Q: The target is the TNase-like domain of Staphylococcal nuclease domain-containing protein 1 from Schizosaccharomyces pombe.

Target sequence: RKLSVIIENVISGSRFRCFCPKENCYFMFACAGIRTPRTARNDQEKGEPFAEESLSLAKSLLQHDAQVEILSVDNNGCFLGDIYVNHDTNFALKLLSQGLAWCQGYASQSNVQYSQYHDTEAAAKEQKVGMWHD

Starting minibinder: MSFAERYVKRRGLKPGEVKMLKILADGYKLARENLSDEEAEKYVKAQYERHKHRLPSLSEEEVKEVLREMIKESQ

Structure prediction before any mutation:
Amino acid sequence: RKLSVIIENVISGSRFRCFCPKENCYFMFACAGIRTPRTARNDQEKGEPFAEESLSLAKSLLQHDAQVEILSVDNNGCFLGDIYVNHDTNFALKLLSQGLAWCQGYASQSNVQYSQYHDTEAAAKEQKVGMWHD
Amino acid sequence: MSFAERYVKRRGLKPGEVKMLKILADGYKLARENLSDEEAEKYVKAQYERHKHRLPSLSEEEVKEVLREMIKESQ
């Protein structure tokens, strides 16, 4: 089930605050099955390599319509699942294809896309893009 | 009068607590519509732990009970 949302805030390359107009509800949402590099907490701290690039790509979603599919919830009450832009473009795959995220954890067992996530990450590593450049 | 309105009045909940309960109820409804009952309860527990400082008059179990009743009435 896809929900139409507006991306209100970008917390990281893979974490967002969403607003669902139909439900009149704000919630925290993260892409399932991937991680993105952590950004710096302040001007005196360095984030992980490629954190700013991942964040910048995620910020391109701000104030745009997107669709989410809520598949689970983490221990902190953040919904986990998939986010789609431009109708059917899976944002996690976009991050993976650019070497701006990596596969981590077990995503929802009902989401058959995760073999595709692994293949996309492998292709990015082979092409040495983003964080895989060396 | 709705259950929520009676409960707020009976317990003398502060406006900040009422606002937080409404926010949690919206999220809980969304969770119940998209996730299993077990996962929706996980959501409520996590949200209570994150926001309990904004709900000083209510225990976790009281919040869960109120949210269940609010959702039941909205359906």

A: Every structure and binding effect here is a prediction, presumably a reasonable guess, and none is measured.

Q: What happens with G27A, K42E and Y43F? Binder G27 grazes target C25 and F79, binder K42 hydrogen-bonds to target N75 and the V73 backbone, and binder Y43 rests on target V73, G77 and F79.

A: This mutant is strongly disfavored by the calculation, so the starting design remains the template. The binder docks differently, with A27 on target F79, F43 on target I70 and S72, and E42 without a lasting partner. Losing the lysine's hydrogen bonds may contribute.

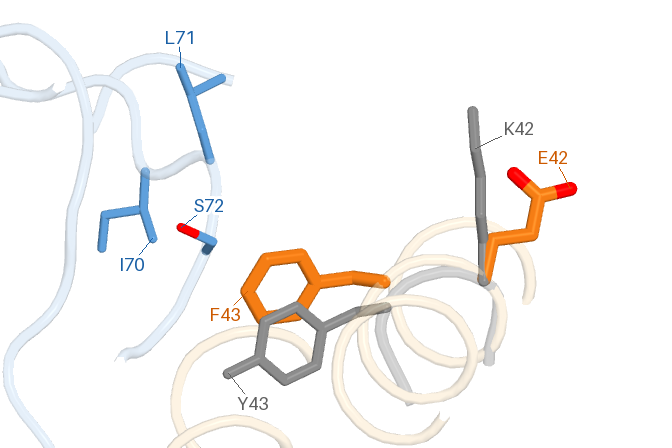
Y43F and K42E near target I70, L71 and S72, with the old binder overlaid on the new pose, old side chains gray, new ones orange and target residues blue. Dashes in these pictures mark polar contacts in a single prediction; the text follows the consensus of the predictions, so the two can differ.

Q: And D26T, G27A and L30F? Binder D26 touches target C25, and binder L30 lies against target F27 and I70.

A: A much weaker binder is expected. F30 spreads across target L3, E23, C25, F27, I70 and F79, while binder A31 leaves F79 and binder Q47 loses its hydrogen bond. The bulky ring may displace its neighbors.

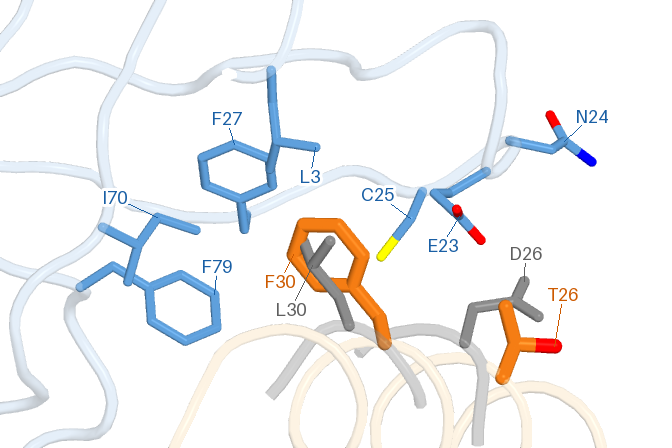
L30F and D26T near target C25, F27 and I70.

Q: What about L35Y, E39F and A46T? Binder loop residue L35 nestles among target I70, L71, S72, V73 and F79, while E39 touches target S72 and A46 touches target N76.

A: These are predicted to destabilize the complex greatly. No reliable docking emerges, so crowding around the leucine's site is only a guess.

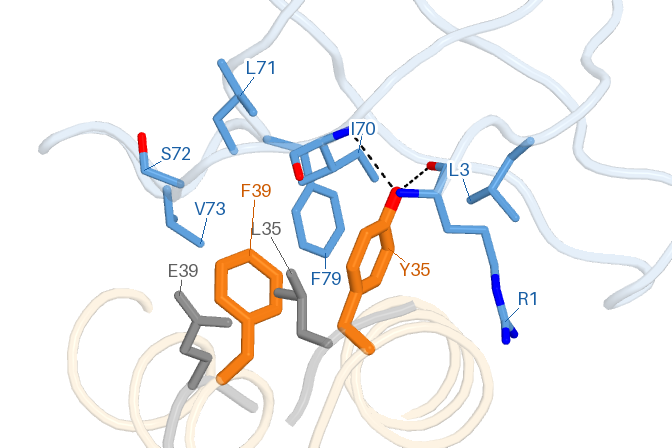
L35Y and E39F near target I70, S72 and F79, with the binders overlaid.

Q: How do A46S and R50T fare in the binder's third helix? A46 meets target N76, and R50 has no regular partner.

A: The calculation disfavors them. S46 only brushes target N75, and binder K42 loses its hold on target V73. The helix may sit less snugly.

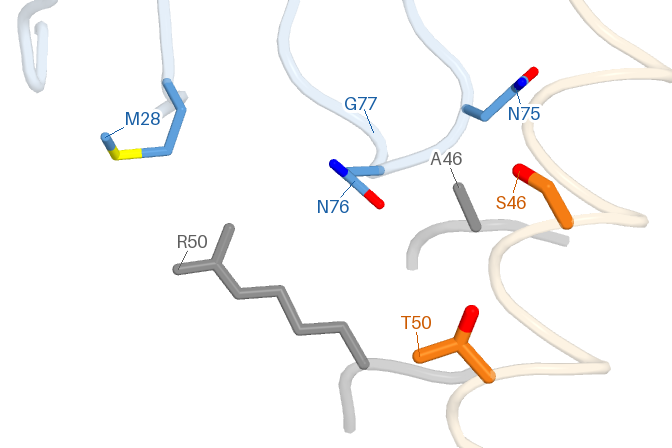
A46S and R50T near target N75, N76 and G77.

Q: What of D26A, R50K and H51N? Of these, only D26 consistently touches the target, at C25.

A: The mutant is expected to be a stronger binder and becomes the template. A26 keeps that contact, K50 grazes target N76, and N51 stays unengaged. Removing a negative charge near target E23 may help, though no substitution can be credited alone.

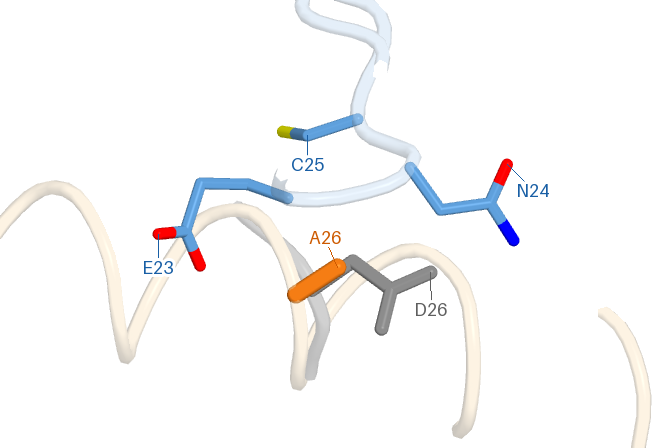
D26A near target E23, N24 and C25.

Q: And L30F with Y43F? L30 now touches target L3, F27 and I70, and Y43 covers target V73, G77 and F79.

A: The pair is heavily disfavored by the calculation. F43 keeps the tyrosine's partners and F30 again spreads widely, but binder K29 loses its salt bridge to target E23, and binder A26 and N34 lose contacts too. Excess bulk at position 30 is again plausible, although the missing hydroxyl may matter.

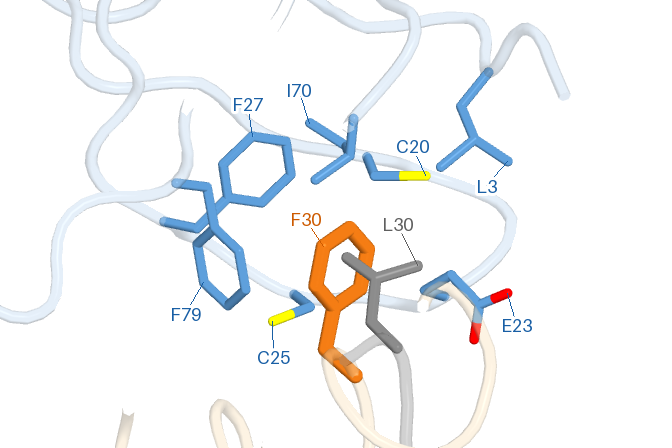
L30F near target E23, F27 and I70.

Q: What do L35F and Y43W do? The old side chains both touch target V73 and F79.

A: They are predicted to destabilize the complex severely, and the binder has no dependable placement. Perhaps this shared surface cannot accommodate two larger residues.

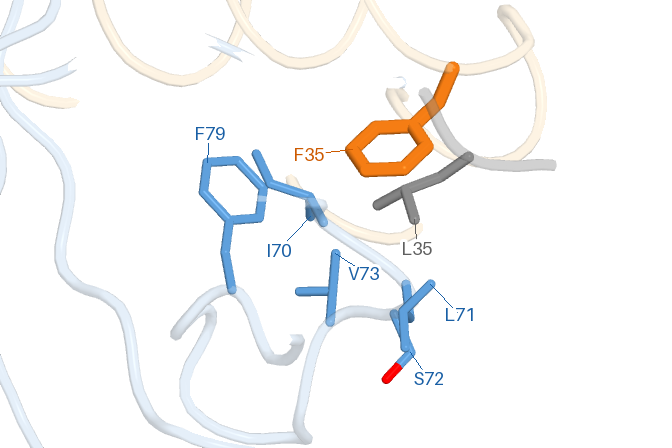
L35F near target I70, V73 and F79.

Q: How about G27W, N34A and E39Q? G27 skims target C25 and F79, N34 touches target I70, and E39 meets target S72.

A: Weaker binding is expected. W27 hydrogen-bonds to the backbone of target Y26, A34 stays on I70, and Q39 reaches target V73. However, binder L35 loses contact with V73 and binder K42 loses its hydrogen bond there, probably a poor exchange.

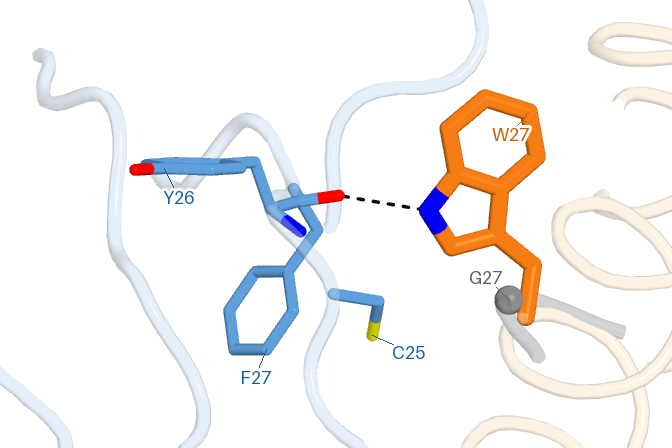
G27W near target C25, Y26 and F27.

Q: And G27A with K42A? The glycine makes only light contact, while the lysine runs along target V73, D74 and N75.

A: The calculation strongly disfavors this mutant. A27 still only skims the target, A42 loses contact, and binder E39 and A46 also come away. This suggests that the long, positive lysine secures the third helix beside the target's acidic D74.

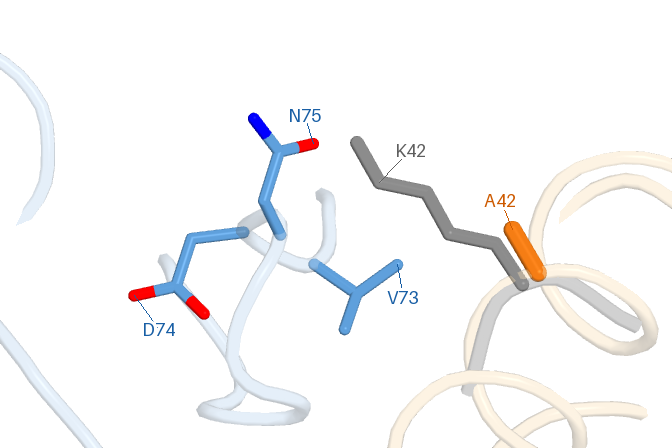
K42A near target V73, D74 and N75.

Q: What about A26I, Q47M and E49R? A26 touches target C25, Q47 hydrogen-bonds to the backbone of target G77, and E49 has no lasting partner.

A: Predicted binding is about unchanged, so the template stays. I26 keeps the C25 contact, M47 gives up the hydrogen bond, and R49 bonds to target N76 and the N75 backbone. Gains and losses may cancel.

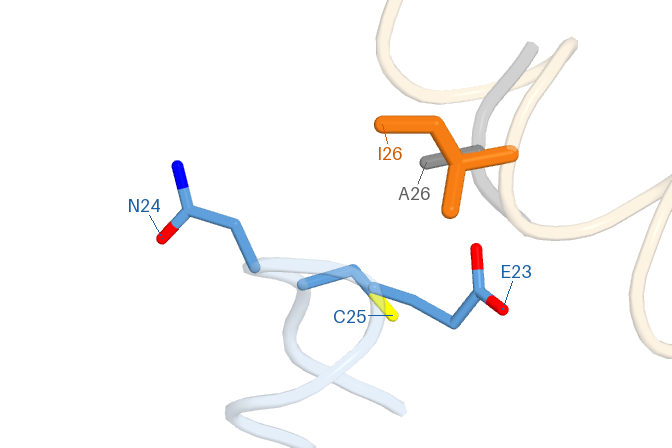
A26I near target E23, N24 and C25.

Q: What follows from M20L and L30I? M20 is off the interface, and L30 leans on target L3, F27 and I70.

A: The pair is slightly favored by the calculation and enters the template. L20 stays unengaged, while I30 touches target E23, C25, F27 and F79, and binder K29 settles against E23. Isoleucine's branching may suit this largely hydrophobic patch without adding bulk, though M20L could contribute.

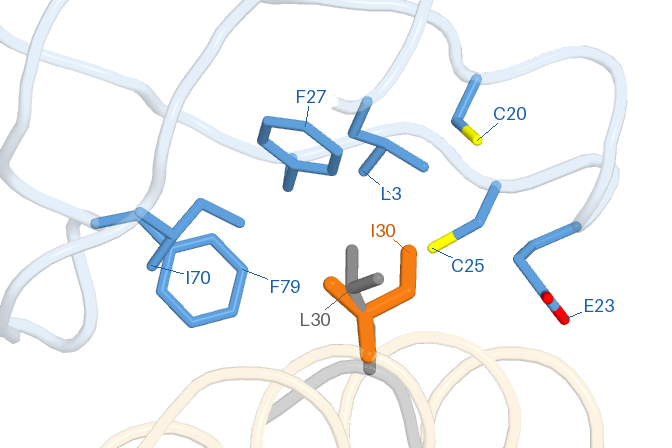
L30I near target C25, F27 and F79.

Q: And A4L, V18A and V44F? They lie in the binder's first, second and third helices, none in sustained contact with the target.

A: Together they are predicted to stabilize the complex, and all are carried forward. The new residues also stay off the target, so contacts do not explain the gain. Altered packing between the helices is one possibility.

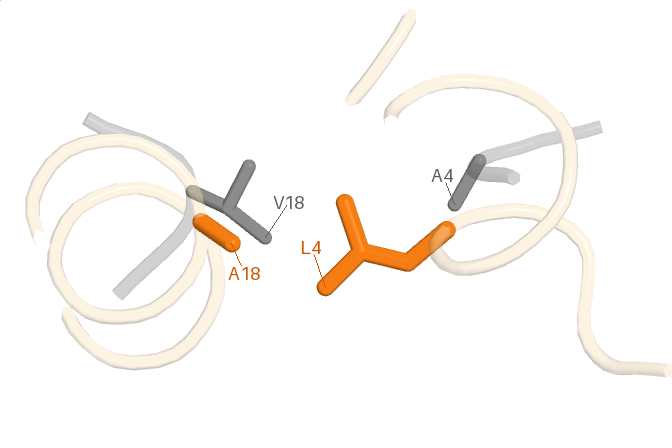
A4L and V18A, with no target residue near enough to draw.

Q: How do A31Y and K42M fare? A31 sits against target F79, and K42 bonds to target V73 and N75.

A: The mutant is expected to be a far weaker binder, and its docking is uncertain. Methionine cannot replace the lysine's hydrogen bonds, and tyrosine may not fit the alanine's space.

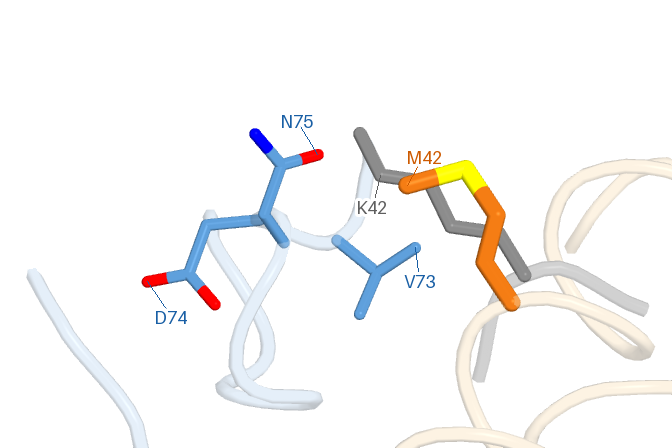
K42M near target V73, D74 and N75.

Q: What about L35K and Q47A? L35 covers target I70 through V73 plus F79, and Q47 bonds to target G77.

A: A large destabilization is predicted. K35 retains target I70 and L71 and bonds through its backbone to target R1, but loses the leucine's other partners. A47 disengages. A charged side chain probably suits the leucine's greasy site poorly.

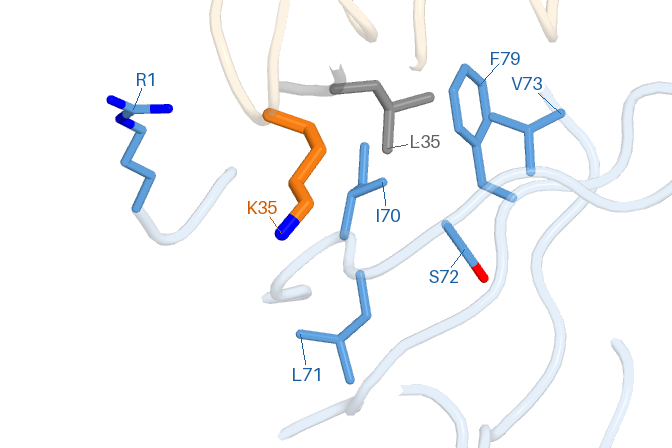
L35K near target R1, I70 and L71.

Q: And A26L, A31W and Y43W? A26 touches target C25, while A31 and Y43 both meet target F79.

A: The calculation sharply disfavors them and finds no convincing arrangement. Two tryptophans may overcrowd the surface around F79.

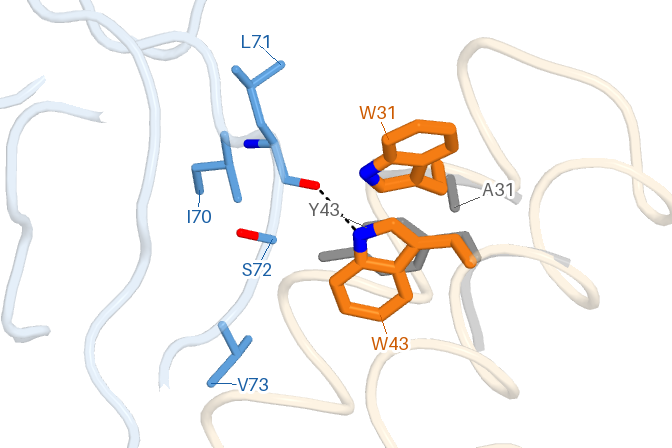
Y43W and A31W near target I70 through V73, with the binders overlaid.

Q: What do A26P, K29R and I30L give? A26 touches target C25, K29 pairs with target E23, and I30 covers target E23, C25, F27 and F79.

A: The calculation has no real preference, and the template is kept. P26 stays on C25, R29 preserves the salt bridge and bonds to E23's backbone, and L30 exchanges target F79 for L3. Binder Q47 loses its hydrogen bond, but the largely conserved chemistry may explain the tie.

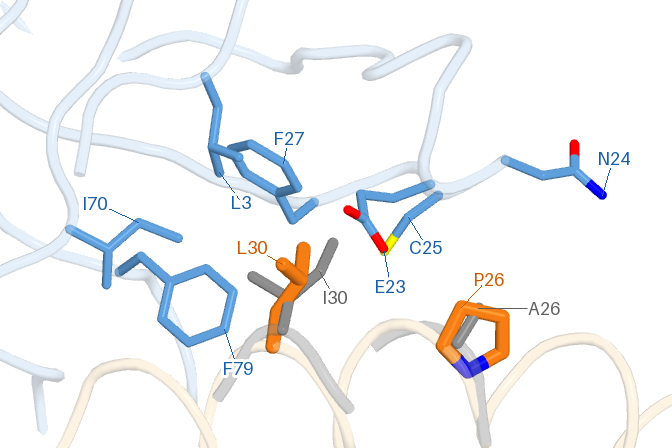
I30L and A26P near target L3, C25 and F27.

Q: How about A26Y, E33D and L35D? A26 touches target C25, E33 lies near the similarly charged target E23, and L35 occupies the patch around target I70 and V73.

A: Much weaker binding is expected. The binder reorients, placing Y26 on target L3, I70 and F79, with neither aspartate engaged. The cost of burying a charge at position 35 may drive the shift.

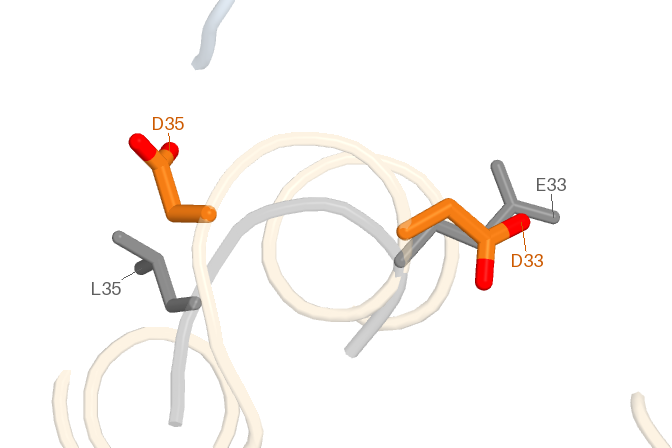
L35D and E33D with the binders overlaid and no target residue near enough to draw.

Q: Which design comes out best overall?

A: It carries A4L, V18A, M20L, D26A, L30I, V44F, R50K and H51N. It is expected to be a far stronger binder than the starting design, with a confidently predicted interface.

Final sequence: MSFLERYVKRRGLKPGEAKLLKILAAGYKIARENLSDEEAEKYFKAQYEKNKHRLPSLSEEEVKEVLREMIKESQ

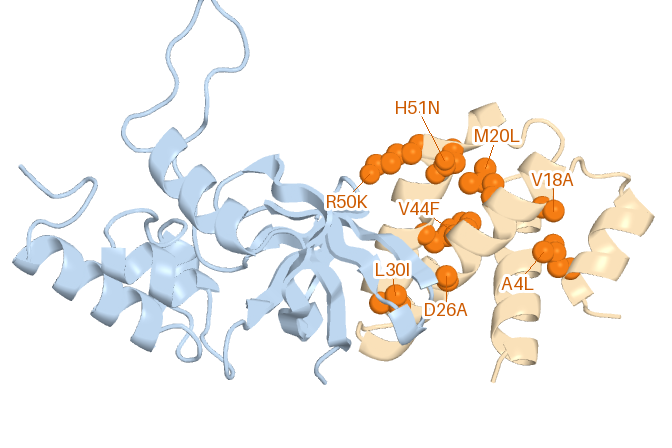
The final complex, with the target pale blue, the binder pale orange and substituted side chains as orange spheres.

Q: What does this target want from a binder?

A: The predictions favor moderately sized hydrophobic residues over target F27, I70, V73 and F79: isoleucine or leucine at binder position 30 and leucine at 35, accompanied by small A31 and aromatic Y43. Around them, they favor binder K42 bonding to target V73 and N75, and a positive residue at 29 facing target E23. Binder Q47 and K50 bond to the backbone of target G77 and N76, though the Q47 bond appears dispensable. Binder position 26 accepts alanine, isoleucine or proline, and substitutions outside the interface can help too.

The disfavored mutants suggest avoiding charge at binder position 35, aromatic rings at 27, 30, 31 or 35, and replacement of K42 or Y43. Because the substitutions all come in groups, each of these preferences remains an inference.